Biochemist: The target is a YbaK/aminoacyl-tRNA synthetase-associated domain-containing protein from Nanoarchaeota: MFLSKNKDTLEDYLKRNNIPHEFILYDDVSTSEKASEIAPKEKIGKTIVFLNEKGEPIIILLRAIYRVNQKKLAKLLGFRDLRLAQPEEVKKFTGYEVGGVSPFDINHIIYIDKDLINEDDVYVGGGDKNHLLKVKMEDIVKNNKIIVIDVPKKSEVP

The starting design is an 83-residue minibinder: FSENLKVWVERKGPILTLKIVLPDPDRGAGPTEEEIEEAHQLIKELFPPLENLKISRVEFRGEKIKGQRYLIAVVEMTEEEMQ

Structure prediction before any mutation:
Amino acid sequence: MFLSKNKDTLEDYLKRNNIPHEFILYDDVSTSEKASEIAPKEKIGKTIVFLNEKGEPIIILLRAIYRVNQKKLAKLLGFRDLRLAQPEEVKKFTGYEVGGVSPFDINHIIYIDKDLINEDDVYVGGGDKNHLLKVKMEDIVKNNKIIVIDVPKKSEVP
Amino acid sequence: FSENLKVWVERKGPILTLKIVLPDPDRGAGPTEEEIEEAHQLIKELFPPLENLKISRVEFRGEKIKGQRYLIAVVEMTEEEMQ
């Protein structure tokens, strides 16, 4: 018995748990200045699902502007290997489709990059590819089991 | 620990440091025996693949910073390179 998660189920979760929030609908318009003004790039957090060598999900929340160094992350956490989850695995473990993963309502430990933890407001996945969710970082922390790590990042990309 | 696990993990060479948020902000810094036991379980759960490294020492201490209690677990690991 599998339940899909989307913007509507996420909204129900947030309301049930009394989490202040704002959904931001955006169109995929490649040149829209309004889209880039609504969500500052630095405050966008992405939720990435990795699998370790045992097939267990390892879920990372970090600023979207960074790329994870998977090799160093595996070493930091003591795993032999980490690989990016395939779309079907993301849905299996989180209930969300790739591109819409929210750090809420996924019933797994969320590993949060220490660079992001001190933000006041963040923009995270809103349950589907057309929504961002603006929430307080403290509410992500309050409503999840979390581990804060210094997520290893790839060198700055030009 | 509480249902709302919060832990900071830092690794510096052979040393793994966990800073675990403790409940009961009105208590002093010192950890209880139960809190120490829960930290042992957490270390086992989060870092099961440490078999290739020999754990030479695990130390626990309490800290209180800005009214928040923390349990600090310092796990020292030694490779055979010291031989």

Where do they meet?

Structural biologist: The binder's first strand pairs with a target strand, forming backbone hydrogen bonds to I146 and V148. Nearby, binder R11 and F47 reach a target helix at K75, L76 and L77. All structures and binding effects here are computed, not measured.

Biochemist: Take L5F+L46V. Binder L5 lies against target K145 and pairs with I146, while L46 touches target I147. Is this candidate worth pursuing?

Structural biologist: No, predicted binding is far worse, and no reliable complex emerges. The aromatic ring may fit poorly, or the shorter valine may leave a gap.

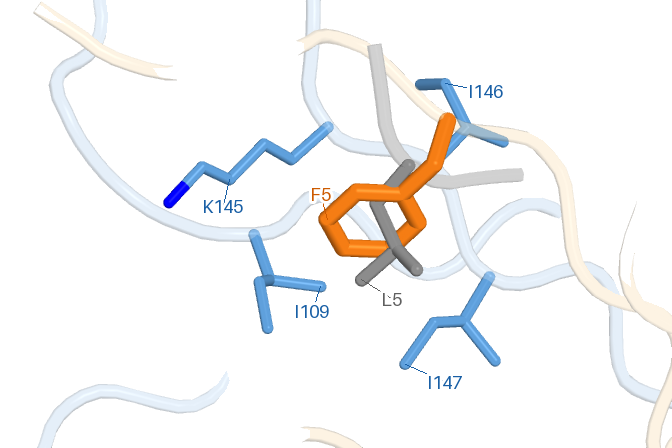
L5F near target K145 and I146, with the old side chain gray, the new one orange and target residues blue. These views use one predicted model apiece and draw its polar contacts as dashes; the text counts only contacts that most of the models share.

Biochemist: Binder K6 hydrogen-bonds to the backbone of target V141 and N144 and touches V141 and I146; R11 bonds to target K75 and touches L76. True or false: K6N+R11Q+L46Q weakens predicted binding.

Structural biologist: True, greatly. Its placement becomes uncertain. Shorter amides may miss those backbone partners, and glutamine puts a polar group beside target I147.

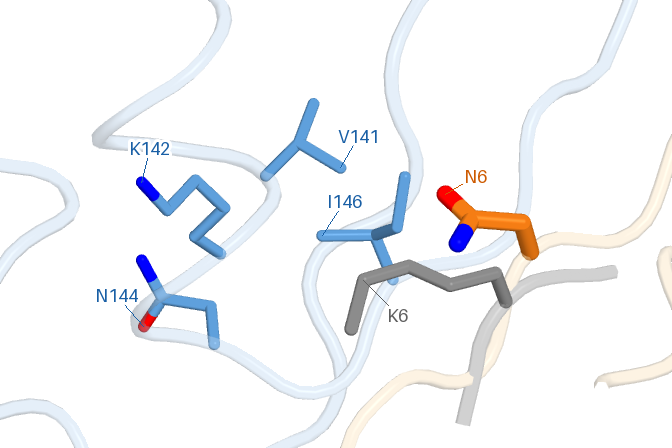
K6N beside target V141, N144 and I146.

Biochemist: In W8Y+G28S+K64P, only W8 has a steady contact, with target V148. Which way does predicted binding move?

Structural biologist: Sharply downward, with no dependable binding mode. Proline could disrupt the binder's third strand, so tyrosine is not necessarily responsible.

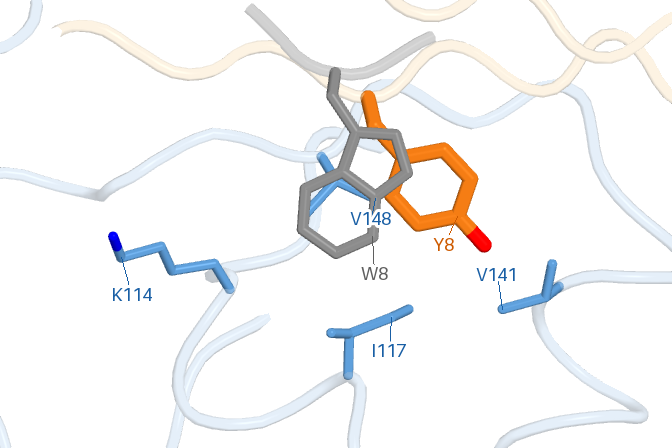
W8Y near target V141 and V148.

Biochemist: K6L+W8F+I72V revisits two contact positions and adds one away from the target. Would it help or hurt?

Structural biologist: Help, by prediction, so it becomes the parent sequence. L6 gives up lysine's hydrogen bonds but still touches target V141 and I146, and F8 still covers V148. Purely nonpolar side chains plausibly suit this greasy patch, though no mutation is isolated.

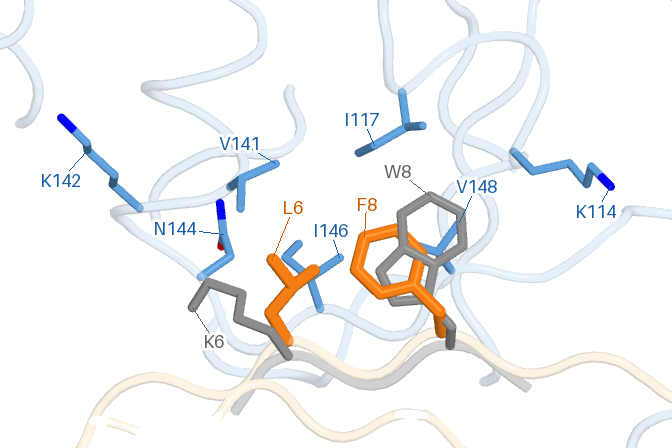
K6L and W8F near target V141, I146 and V148.

Biochemist: L6I+L46Y+F47L alters the binder's contacts with target V141, I146, I147 and, through F47, L77. Is it a downgrade?

Structural biologist: Yes, a predicted downgrade, in a different pose. I6 now touches target I147 and pairs with V148, suggesting the strand has slipped. Y46 spreads over target I109 and K145 through I147, while L47 has no steady partner.

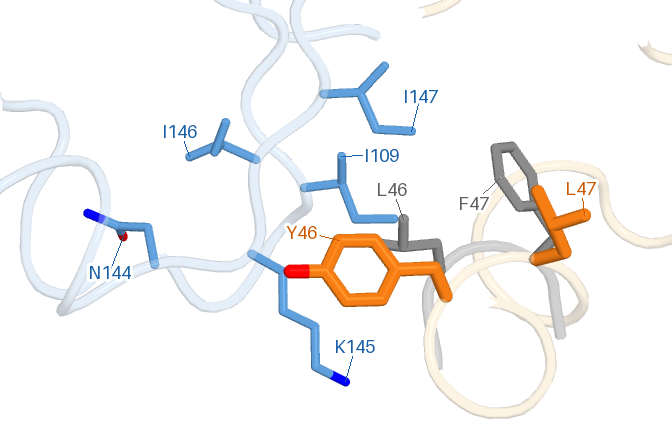
L46Y and F47L near target I109 and I147, with the old binder laid onto the new pose.

Biochemist: Neither residue changed in V21A+E51A steadily touches the target. Is it worth pursuing?

Structural biologist: No, it is expected to bind worse. Neither alanine gains a contact, and binder L50 loses target F79, perhaps because its loop shifts.

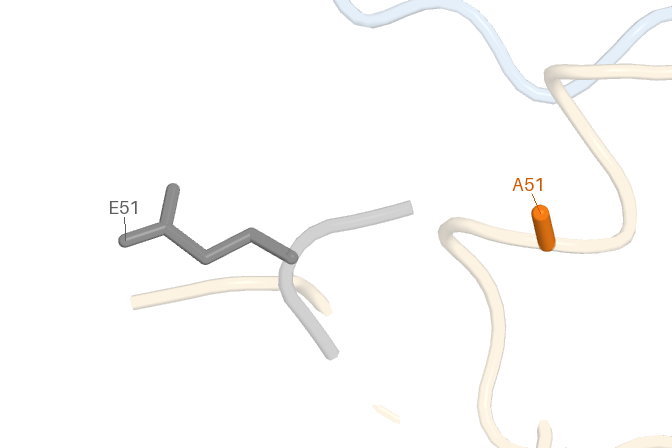
E51A, with the old binder laid onto the new pose and no target residue nearby.

Biochemist: L6M+F47Y+L50T changes the two contact residues 6 and 47, plus L50, which rests on target G78 and F79. True or false: predicted binding falls below the parent sequence's.

Structural biologist: True, far below, and the docking is unreliable. Two new hydroxyls may be unwelcome at nonpolar contacts, and methionine is more flexible than leucine.

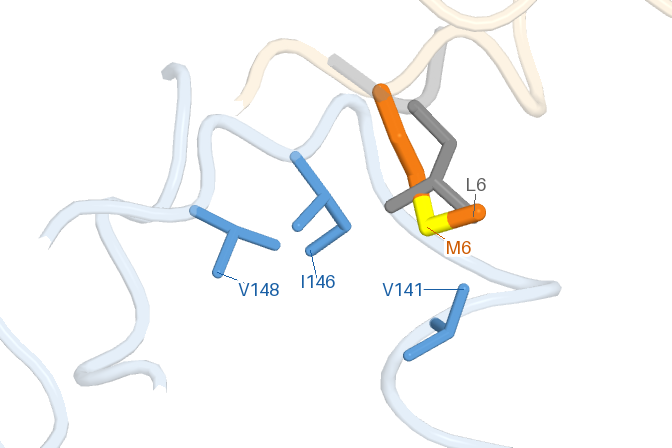
L6M near target V141 and I146.

Biochemist: L46K+F47L replaces the residues against target I147 and L77. In which direction does predicted binding go?

Structural biologist: Steeply down, without a credible complex. A charge beside isoleucine and the loss of an aromatic ring could both weaken this hydrophobic cluster.

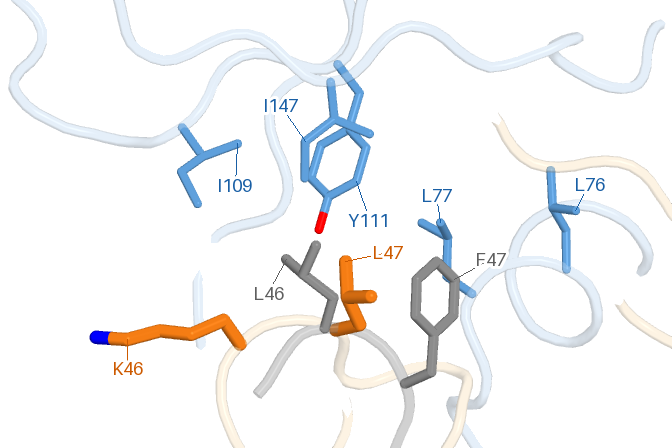
L46K and F47L near target L77 and I147, laid onto the earlier pose.

Biochemist: V21A+S56E+E59R changes three residues lacking steady target contacts. Help or hurt?

Structural biologist: A large predicted help, and this is the new parent sequence. The three still make no steady contact, though binder P49 gains target G78 and L50 loses F79. That does not explain so large a gain; an effect on the binder's own fold is possible.

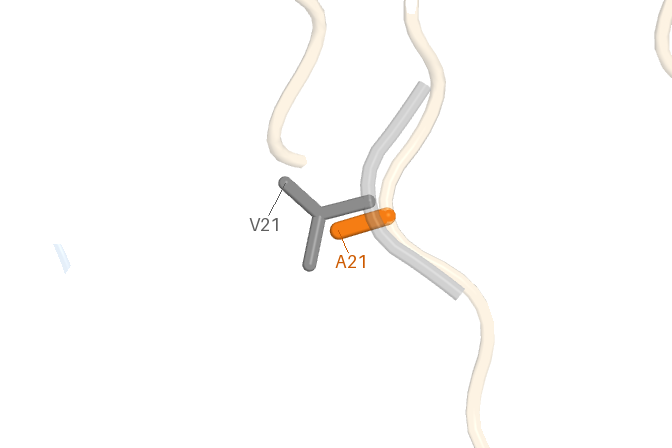
V21A, with no target residue nearby.

Biochemist: Next is L5K+R11E. L5 still lies on target K145, and R11 now bonds to the backbones of target K75 and L76. Should we consider it a downgrade?

Structural biologist: Yes, a severe one by prediction, with no settled pose. Glutamate cannot donate hydrogen bonds to backbone carbonyls, and K5 may repel target K145.

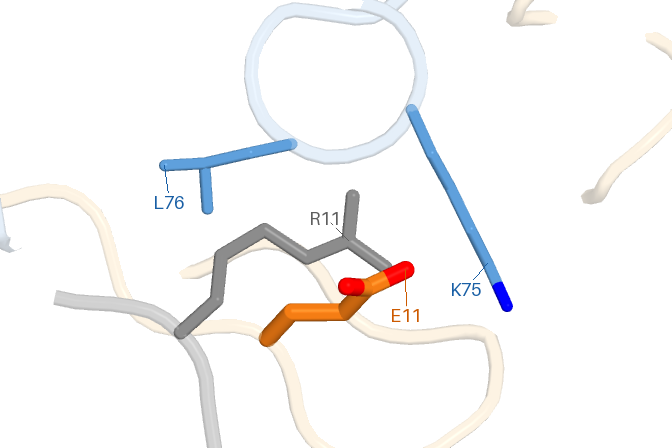
R11E beside target K75 and L76.

Biochemist: L5E+F8A+P49I replaces residues touching target K145, V148 and G78, respectively. Does it merit pursuit?

Structural biologist: No, modelled binding is much worse and the arrangement uncertain. Even if E5 attracts target K145, alanine probably leaves V148 uncovered, and losing proline may loosen the loop.

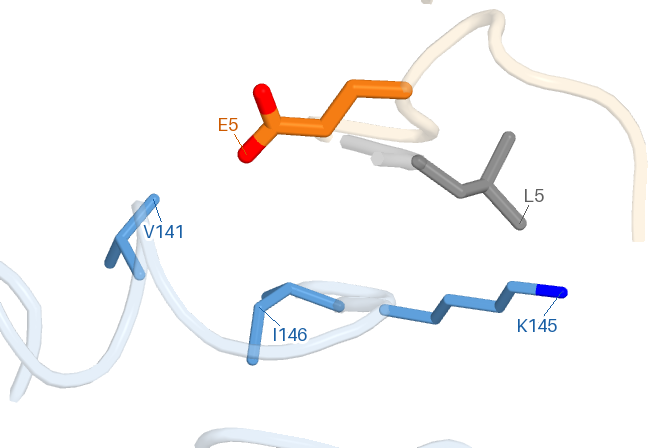
L5E near target K145, laid onto the earlier pose.

Biochemist: L6A+F47W+P48T includes P48, which touches target F79. True or false: it is expected to bind less well than the parent sequence.

Structural biologist: True, by a wide margin, and no trustworthy complex forms. Alanine may fall short of target V141, while tryptophan may crowd L77.

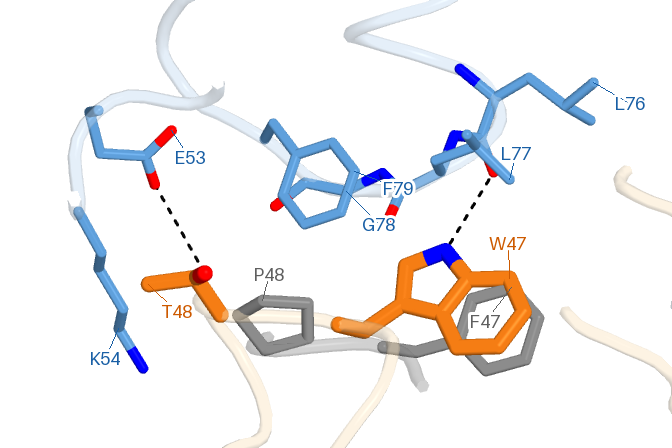
P48T and F47W near target L77, G78 and F79.

Biochemist: F1M+E51A changes two loop residues without steady target contacts. Which way does predicted binding shift?

Structural biologist: Upward, giving a new parent sequence. Neither gains a contact, so the interface offers no explanation. E51A also appeared in a losing candidate, so its effect may depend on the accompanying mutations.

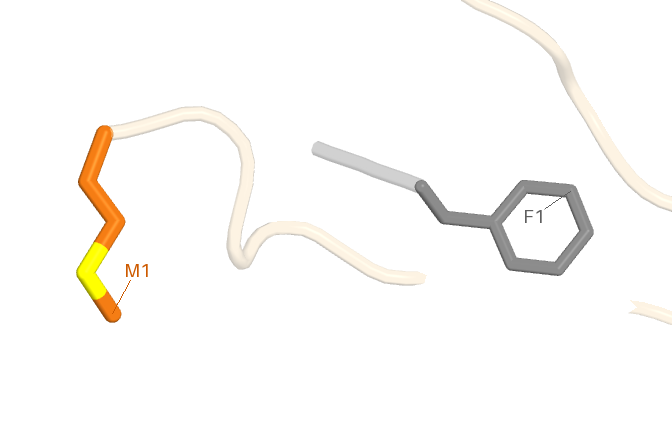
F1M, with the old binder laid onto the new pose and no target residue nearby.

Biochemist: In L5Y+V9R+P49N, the strand residue V9 sits on target I147 and I149; L5 and P49 touch K145 and G78. Would it help or hurt?

Structural biologist: Hurt badly, in the prediction. Y5 and R9 keep the strand pairing, and R9 bonds to target L76's backbone, but binder R11 loses L76 and N49 loses G78. R9 may displace its neighbor while bringing charge onto nonpolar residues.

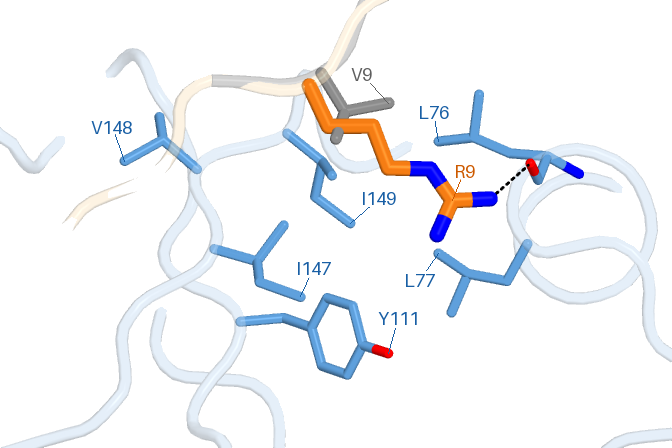
V9R near target L76, I147 and I149.

Biochemist: Consider N4D+L6V+P49M, where N4 hydrogen-bonds to target K142's backbone. Is that a downgrade?

Structural biologist: Yes, a large computed downgrade. D4 loses that bond, probably because aspartate cannot donate it, and the shorter V6 only grazes target V141 and I146. M49 keeps its contact with G78.

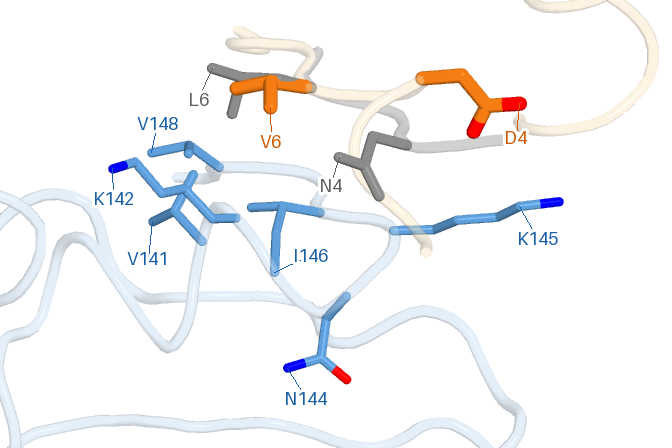
L6V and N4D near target V141, K142 and I146.

Biochemist: L6K+A29E restores lysine against target V141 and I146 and changes a noncontacting loop residue. Is it worth pursuing?

Structural biologist: No, predicted binding is far worse. K6 touches both residues without recovering its original hydrogen bonds, and binder R11 loses its bond to target L76. This fits a preference for leucine, although A29E may contribute.

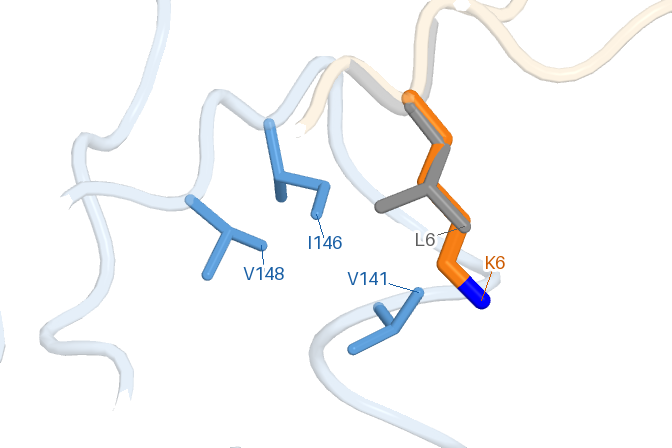
L6K beside target V141 and I146.

Biochemist: Which design comes out best?

Structural biologist: The one carrying F1M+K6L+W8F+V21A+E51A+S56E+E59R+I72V, with a confidently modelled interface and far better predicted binding than the start: MSENLLVFVERKGPILTLKIALPDPDRGAGPTEEEIEEAHQLIKELFPPLANLKIERVRFRGEKIKGQRYLVAVVEMTEEEMQ

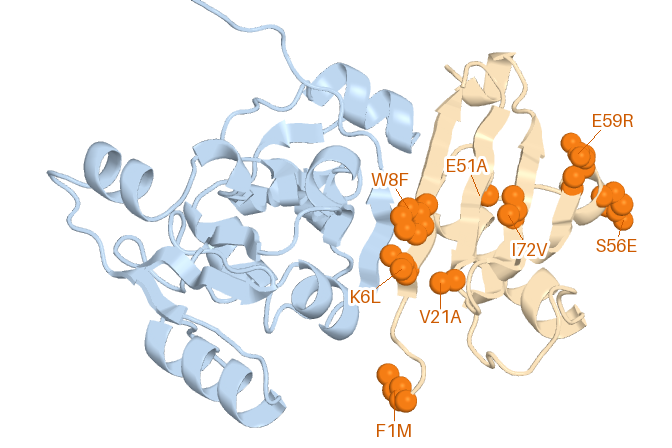
The final complex, target pale blue and binder pale orange, with changed side chains as orange spheres.

Biochemist: What does this target want from a binder?

Structural biologist: The predictions favor a strand paired with target I146 and V148 through binder L5, V7 and V9. Along it, they favor leucine at 6 against target V141 and I146, phenylalanine at 8 over V148, and valine at 9 on I147 and I149. Hydrogen-bond donors flank it, with binder N4 reaching target K142's backbone and R11 those of K75 and L76. Binder L46, F47, P48 and P49 add nonpolar contacts to target I147, L77, F79 and G78.

They disfavor charges on the hydrophobic patches, small residues at 6 or 8, acids at 4 or 11, and replacing L5, L46, F47 or the two prolines. Because mutations come in groups, each single-position preference remains an inference.